Engineer: The target is a response regulator from Pleurocapsa sp. PCC 7319, or possibly one domain of it, and the binder is a nanobody.

Target sequence: MINSILVVEDNEELQLLYKLVLELAGYQVATVNNEINILDFVEKIRPQLILMDTMMSGINGLQISRKIKENFDNRSLPVLLVSAINGIKDRQLADSKADSIIYKPFNPNDLTSQVKKLISH

Starting nanobody: QVQLVESGGGLVQAGGSLRLSCAVSGRTSDIKQVGWFRQAPGKEREFVATIRWSGGTPLYADSVKGRFTISRDTAKNMVFLQMNSLKIEDTALYYCAVTDMLLLNNVRYVALYDYWGQGTQVTVSS

The predicted pose of the binder on its target:
């Protein structure tokens, strides 16, 4: 079993930051920006967790999370949302079917701690 | 580092009401989410209600929706569960719990809550 995380983020600097933090914590990290068929990529790599930035240009991370979760094979696949404080209503978060959300700014230990909890349960 | 003490349980007739309280103490600055769970004899601990510590829309188990209300008082570090129209099947040991995560659609997973109280017994008689 591979402890792999898929990071969905179109900002190159943030993408590198998430990858570095998670790799130092011992995870294998695959990254994808907003131009790839994320649903097919999830099926190909079968990650243990998806880190989904909600603030991507041209892509609604909440809708992608919902589409991932609508596939029965992914119902137990944790989706952790990353977002700026404010701007997403509770109903939108519920409709996304995501498991948890972390708001920017956060420190690296908060990110790795929540990833560990979500993967380990 | 975080201690939770439930109170307010007791014996009540079906159709009656009780209000549970949970005093939260210790290192409370990291708490993001609070919830109530219950465990009937011979059953697994089950989700009852949750609310973000900062506020927002509470979530309820289907079996209690419309009858139970979760609330909190962040100034006093208190969590409450108002239970109305109680049924015999509501008989259980009720626990409050907290986590440093903002939970969305996986609120029922016990493993995601970091600290638990010892529970307060609610017994509903006919």
């Amino acid at each position: 079993m591979i402890n792999s995380i898929l990071v969905v983020e179109d900002n190159e600097e943030l993408q590198l930051l998430y990858k570095l933090v998670l790799e130092l914590a011992g995870y294998q990290v695959a990254t994808v920006n907003n131009e790839i068929n994320i649903l097919d990529f999830v099926e190909k790599i079968r990650p243990q967790l998806i880190l989904m930035d909600t603030m991507m240009s041209g892509i609604n991370g909440l809708q992608i999370s919902r589409k991932i979760k609508e596939n029965f094979d992914n119902r137990s696949l944790p989706v952790l949302l990353v977002s700026a404080i404010n701007g997403i209503k509770d109903r939108q978060l519920a409709d996304s079917k995501a498991d948890s959300i972390i708001y920017k700014p956060f420190n690296p230990n908060d990110l790795t701690s929540q990833v560990k909890k979500l993967i380990s349960h | 580092q975080v201690q939770l003490v439930e109170s307010g349980g007791g014996l009540v007739q079906a159709g009656g009401s009780l209000r549970l309280s949970c005093a939260v103490s210790g290192r409370t600055s990291d708490i993001k989410q609070v919830g109530w769970f219950r465990q009937a004899p011979g059953k697994e601990r089950e989700f009852v209600a949750t609310i973000r510590w900062s506020g927002g829309t509470p979530l309820y188990a289907d079996s209690v929706k419309g009858r139970f209300t979760i609330s909190r008082d962040t100034a006093k570090n208190m969590v409450f569960l108002q239970m109305n129209s109680l049924k015999i099947e509501d008989t259980a040991l009720y626990y409050c719990a907290v986590t440093d995560m903002l939970l969305l659609n996986n609120v029922r997973y016990v493993a995601l809550y970091d600290y638990w109280g010892q529970g307060t017994q609610v017994t509903v008689s006919s």

Where does it sit?

Analyst: Along a target strand carrying Ser100, Ile101 and Tyr103, the loop leading into it, and the flanking helices. Numbering runs sequentially along each chain, not by an antibody scheme. The binder's CDR3 pairs backbone to backbone with that strand and loop, and also reaches target Lys117 and His121, while CDR2 meets target Asp90. Every structure and change in binding here is computed, not measured.

Engineer: Evaluate the binder swap Asn105Phe: better binder, worse binder, or equivalent?

Analyst: A worse binder, by prediction. Asn105, in CDR3, hydrogen-bonds to the backbone of target Ala94 and Ala98 and rests against target Lys97. The mutant has no reliable pose, so I can only infer that this loop suits a polar side chain better than a bulky ring.

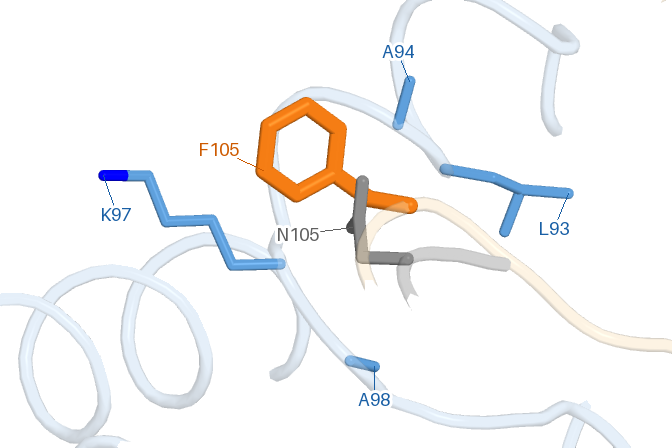
Asn105Phe, with the old side chain in gray, the new one in orange, and target Leu93, Ala94, Lys97 and Ala98 in blue. Here and below, any dashes link polar atoms that lie close in one sampled model; the description keeps to bonds found in a majority of the models.

Engineer: Evaluate the effect of Leu104Lys on affinity.

Analyst: Predicted affinity decreases sharply. Leu104, also in CDR3, nestles among target Leu93, Ala98, Asp99, Ser100 and Ile101, and pairs its backbone with that of Asp99. Where lysine would sit is uncertain, but burying a charge among those nonpolar side chains is probably costly.

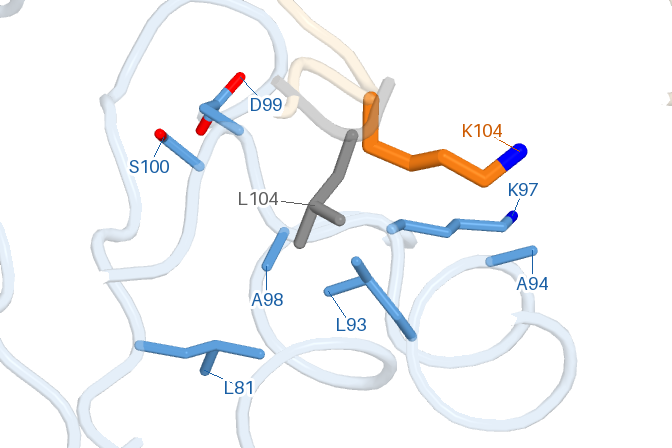
Leu104Lys among target residues including Leu81, Leu93, Ala98 and Asp99.

Engineer: Can you tell me whether Pro58Thr, Met101Glu and Leu102Ile together improve or worsen binding?

Analyst: They are predicted to worsen it greatly. Pro58, in CDR2, has no steady contact. In CDR3, Met101 lies against target Gln114, Lys117 and Leu118, while Leu102 hydrogen-bonds through its backbone to target Ser100 and Ile101 and packs against Ile101 and Tyr103. With three swaps and no trustworthy pose, this mutant cannot single out a cause.

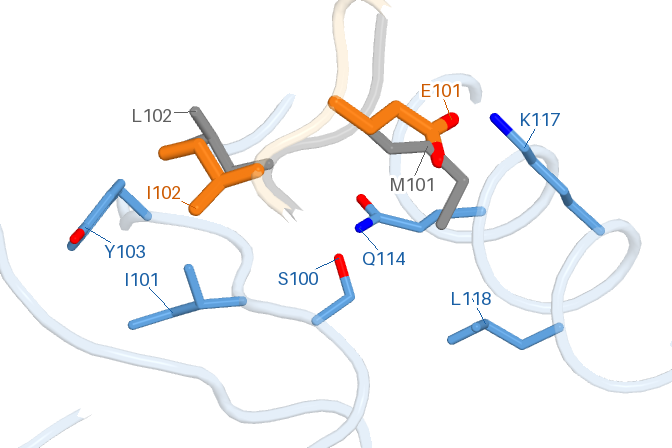
Leu102Ile and Met101Glu with target Ile101, Tyr103, Gln114, Lys117 and Leu118.

Engineer: Is the mutant with Leu102Thr, Leu103Gly and Leu104Phe an improvement or a regression over the baseline?

Analyst: A large predicted regression. Binder Leu103 only grazes target Asp99 and Ser100, but its two neighbors supply both backbone pairing and nonpolar packing. The new contacts are unresolved. Threonine's polarity, glycine's flexibility and phenylalanine's bulk could each disturb this stretch.

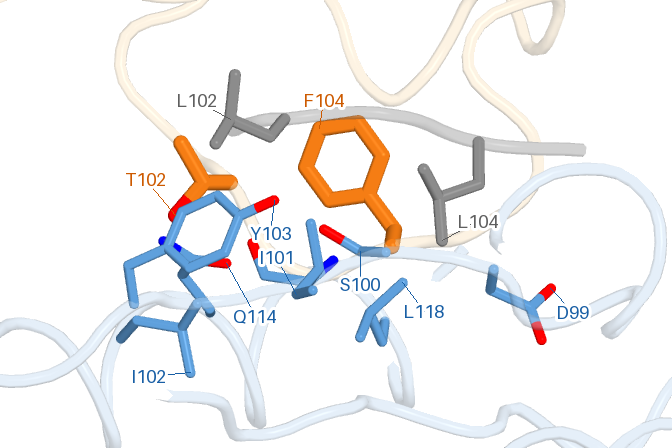
Leu104Phe and Leu102Thr, laid onto the baseline pose, beside target Asp99, Ser100, Ile101 and Tyr103.

Engineer: If Met101Glu were made alone, would you call the result a stronger or weaker binder?

Analyst: Much weaker in the prediction, so this swap is damaging without help. No dependable pose emerges. Methionine can lie against target Leu118 and the carbon-rich stems of Gln114 and Lys117, whereas a carboxylate would presumably pay to shed its water there. A nearby lysine does not guarantee that an acid fits.

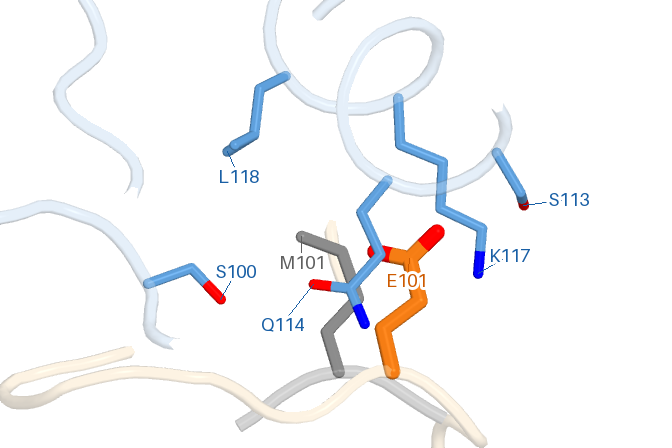
Met101Glu, superimposed on the baseline pose, near target Gln114, Lys117 and Leu118.

Engineer: Should Leu112Ser go into the affinity-maturation round?

Analyst: No; it is expected to undermine binding. Leu112, late in CDR3, leans on target Lys117 and His121. The mutant cannot be placed with confidence, but small, polar serine likely gives up that packing.

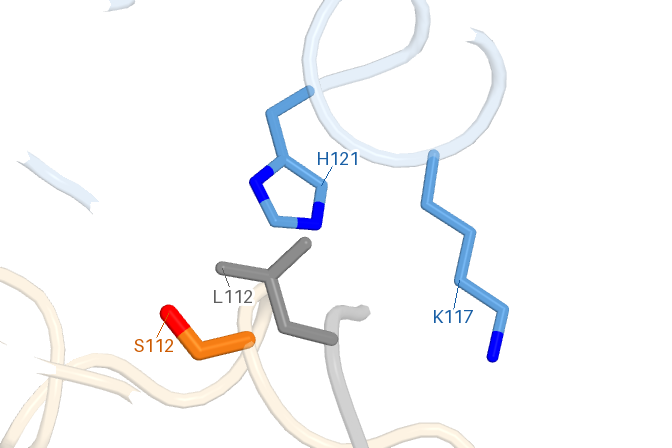
Leu112Ser beside target Lys117 and His121.

Engineer: Evaluate Asp114Phe: better, worse, or equivalent?

Analyst: A far worse binder, as modelled. Asp114 in the binder's CDR3 forms a salt bridge with target Lys117, as does binder Asp100. The ring's position is unclear, but it cannot pair with a charge, which plausibly explains the loss.

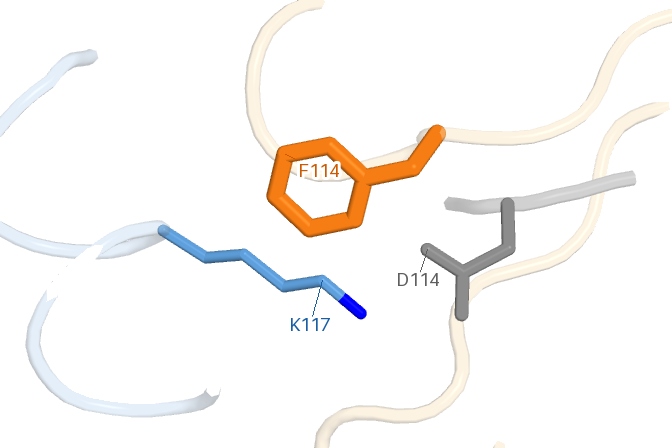
Asp114Phe next to target Lys117.

Engineer: What is the effect of Asn105Gln with Ala111Gly on affinity?

Analyst: Computed affinity decreases, so the starting nanobody remains the baseline. Glutamine lengthens the amide side chain beside target Lys97 and Ala98, and glycine removes a CDR3 methyl group where the binder just brushes target His121. Without a reliable pose, the contacts do not say which swap matters.

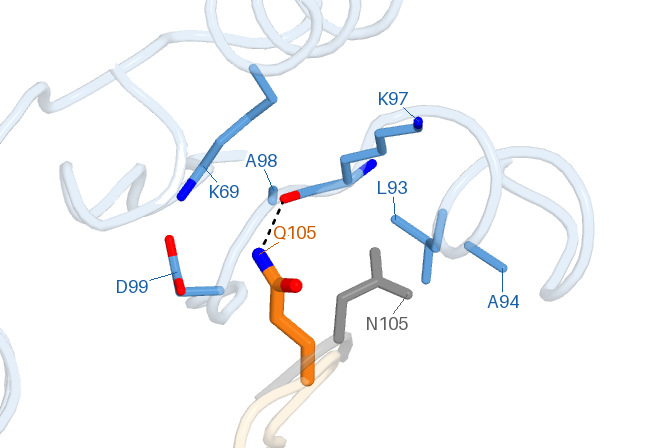
Asn105Gln with target residues including Ala94, Lys97, Ala98 and Asp99.

Engineer: Does Asn106Ser improve or worsen binding?

Analyst: It improves predicted binding greatly, and this mutant becomes the baseline. Asn106, in CDR3, touches and hydrogen-bonds to target Asp99. Serine keeps the packing and bonds to that residue's backbone. Meanwhile, binder Asn105 loses its side-chain bonds to target Ala94 and Ala98. The shorter residue may let the loop settle more comfortably, though the contacts hardly explain so large a gain.

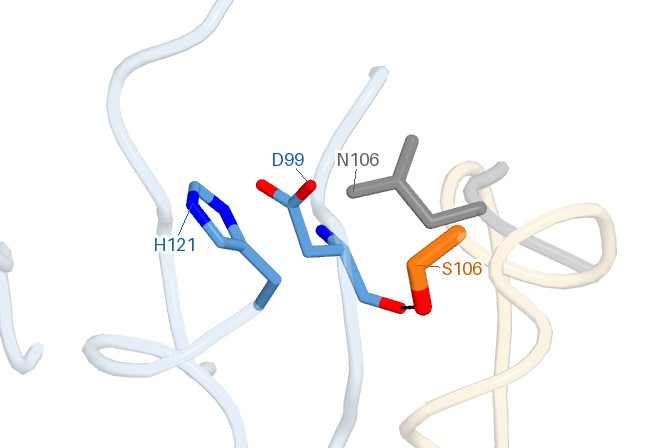
Asn106Ser with target Asp99 and His121.

Engineer: Is Met101Glu with Asn105Arg an improvement or a regression over that baseline?

Analyst: A severe regression in predicted binding, with no settled pose. Glutamate again replaces the methionine against target Gln114, Lys117 and Leu118, and its effect alone suggests it could suffice. Arginine might also be repelled by target Lys97, but its share is unknown.

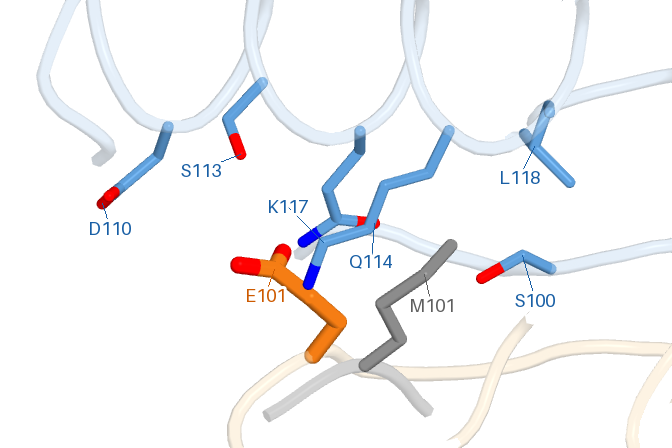
Met101Glu, overlaid on the baseline pose, with target residues including Gln114, Lys117 and Leu118.

Engineer: Would Leu102Ile with Ala111Arg make a stronger or weaker binder?

Analyst: Stronger, by prediction, and both swaps join the baseline. Binder Ile102 keeps leucine's backbone bonds and its packing against target Ile101 and Tyr103. Binder position 111 trades contact with target His121 for Ser120. Isoleucine branches close to the backbone and tends to favor strands, which may help here, but neither swap can be credited separately.

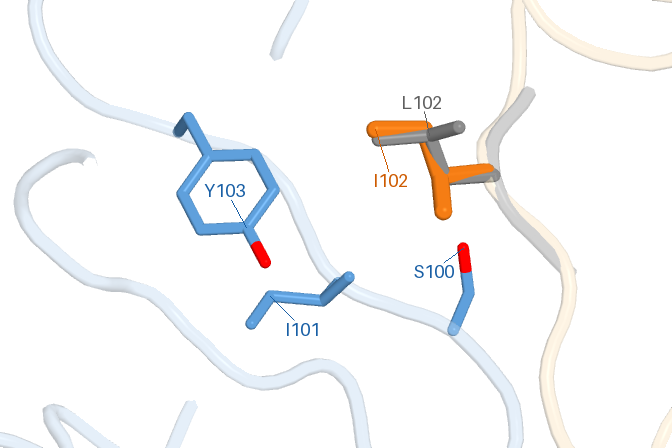
Leu102Ile alongside target Ser100, Ile101 and Tyr103.

Engineer: Should the reversions Ile102Leu and Ser106Asn go in together?

Analyst: No; they appear to weaken modelled binding. Leu102 keeps its packing but lacks the bond to target Ser100, and binder Leu112 loses touch with target Leu118. Asn106 retains the bond to the target's Asp99 backbone and adds one to Ser100. That backbone bond is therefore not unique to serine, whose advantage may lie in its size.

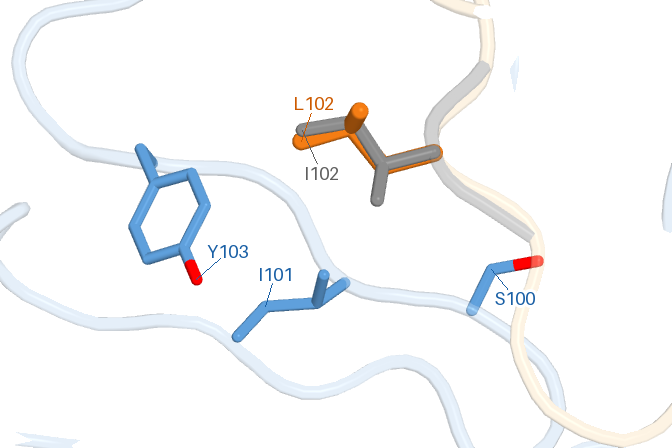
Ile102Leu alongside target Ser100, Ile101 and Tyr103.

Engineer: Evaluate Asn105Gln alone: better, worse, or equivalent?

Analyst: About equivalent in predicted binding, so the baseline keeps Asn105. Glutamine preserves the contact with target Lys97 and the backbone pairing with Ala98. It adds packing against Ala98, and binder Arg111 gains a bond to the backbone of target Ser120, with no evident benefit. Either amide seems acceptable in this background.

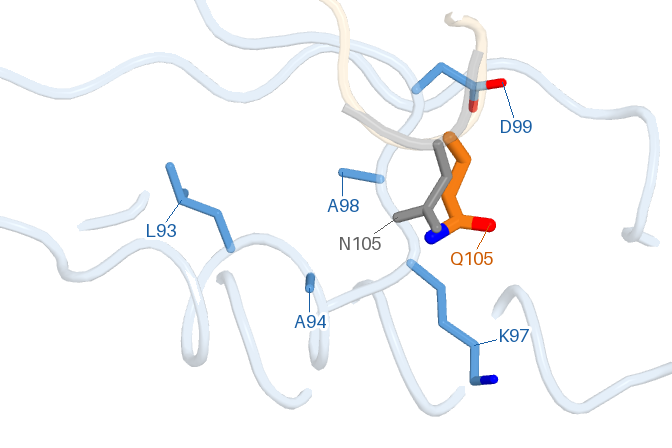
Asn105Gln near target Leu93, Ala94, Lys97, Ala98 and Asp99.

Engineer: Evaluate the combined effect of Ile31Val, Tyr109Asn and Arg111Gly on affinity.

Analyst: Predicted affinity increases, and all three enter the baseline. Position 31, in CDR1, makes no lasting contact before or after. In CDR3, Tyr109 has no steady contact by this stage, whereas Asn109 rests against target His121 and hydrogen-bonds to its backbone. Gly111 gives up arginine's contact with target Ser120 and only skims His121. The new bond is a plausible contributor, but the swaps are not separated.

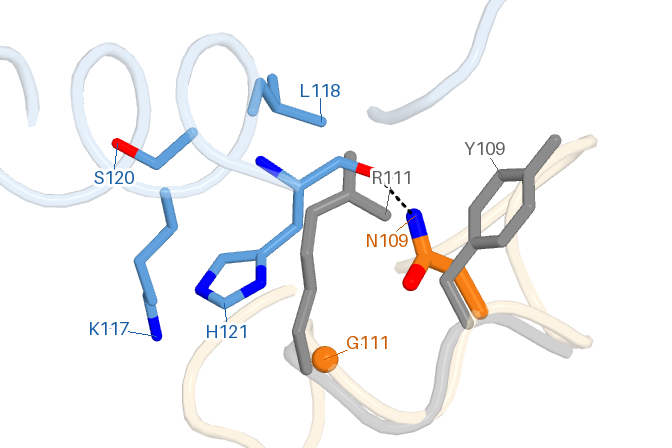
Arg111Gly and Tyr109Asn with target Lys117, Leu118, Ser120 and His121.

Engineer: Can you tell me whether Ser106Asn, Asn109Tyr and Gly111Ala improve or worsen binding?

Analyst: They worsen predicted binding greatly, and the baseline stands. Tyr109 still touches target His121 but loses the backbone bond. Asn106 keeps serine's contacts with target Asp99, and Ala111 remains marginal. Elsewhere, binder Asn105 regains a bond to target Ala98 and binder Leu112 gains contact with target His121, so added contacts need not mean a better design. The loss fits the earlier preference for Ser106 and a possible role for Asn109, though the contacts do not explain its size.

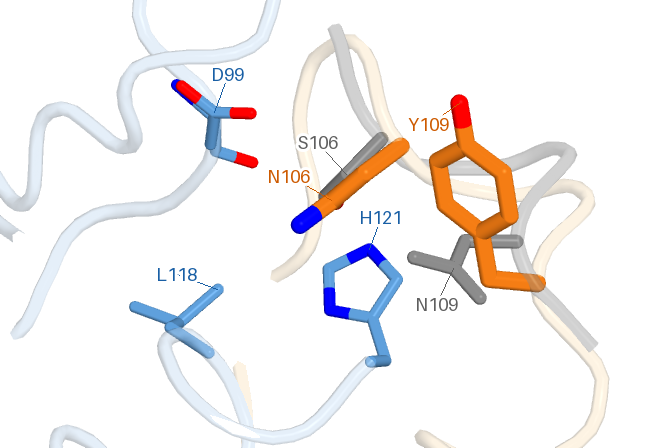
Ser106Asn and Asn109Tyr with target Asp99, Leu118 and His121.

Engineer: Which design is best overall?

Analyst: The one carrying Ile31Val, Leu102Ile, Asn106Ser, Tyr109Asn and Ala111Gly relative to the start. It is predicted to bind far better than the starting nanobody, with a confidently modelled interface.

Final nanobody: QVQLVESGGGLVQAGGSLRLSCAVSGRTSDVKQVGWFRQAPGKEREFVATIRWSGGTPLYADSVKGRFTISRDTAKNMVFLQMNSLKIEDTALYYCAVTDMILLNSVRNVGLYDYWGQGTQVTVSS

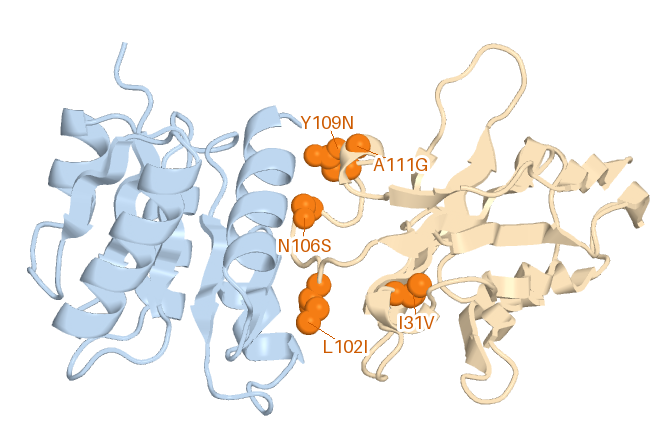
The whole final complex, with the target in pale blue, the binder in pale orange, and side chains that differ from the start as orange spheres.

Engineer: What does this target want from a binder?

Analyst: The predictions favor a CDR3 that pairs its backbone with target Ala98, Asp99 and Ile101 and surrounds those bonds with nonpolar packing from binder Met101, Ile102, Leu104 and Leu112. Binder Asp100 and Asp114 supply negative charge for target Lys117. In CDR2, Arg52 and Thr57 hold target Asp90, though no swap probes them.

They also favor small, polar serine at binder position 106, the only gain traced to a single swap. An amide suits binder position 105. Binder Asn109, reaching the backbone of target His121, is favored only as part of a group, as are Val31, Ile102 and Gly111.

In the binder, they argue against glutamate at 101, lysine at 104, phenylalanine at 105 or 114, serine at 112, and replacing 102 through 104 with threonine, glycine and phenylalanine together.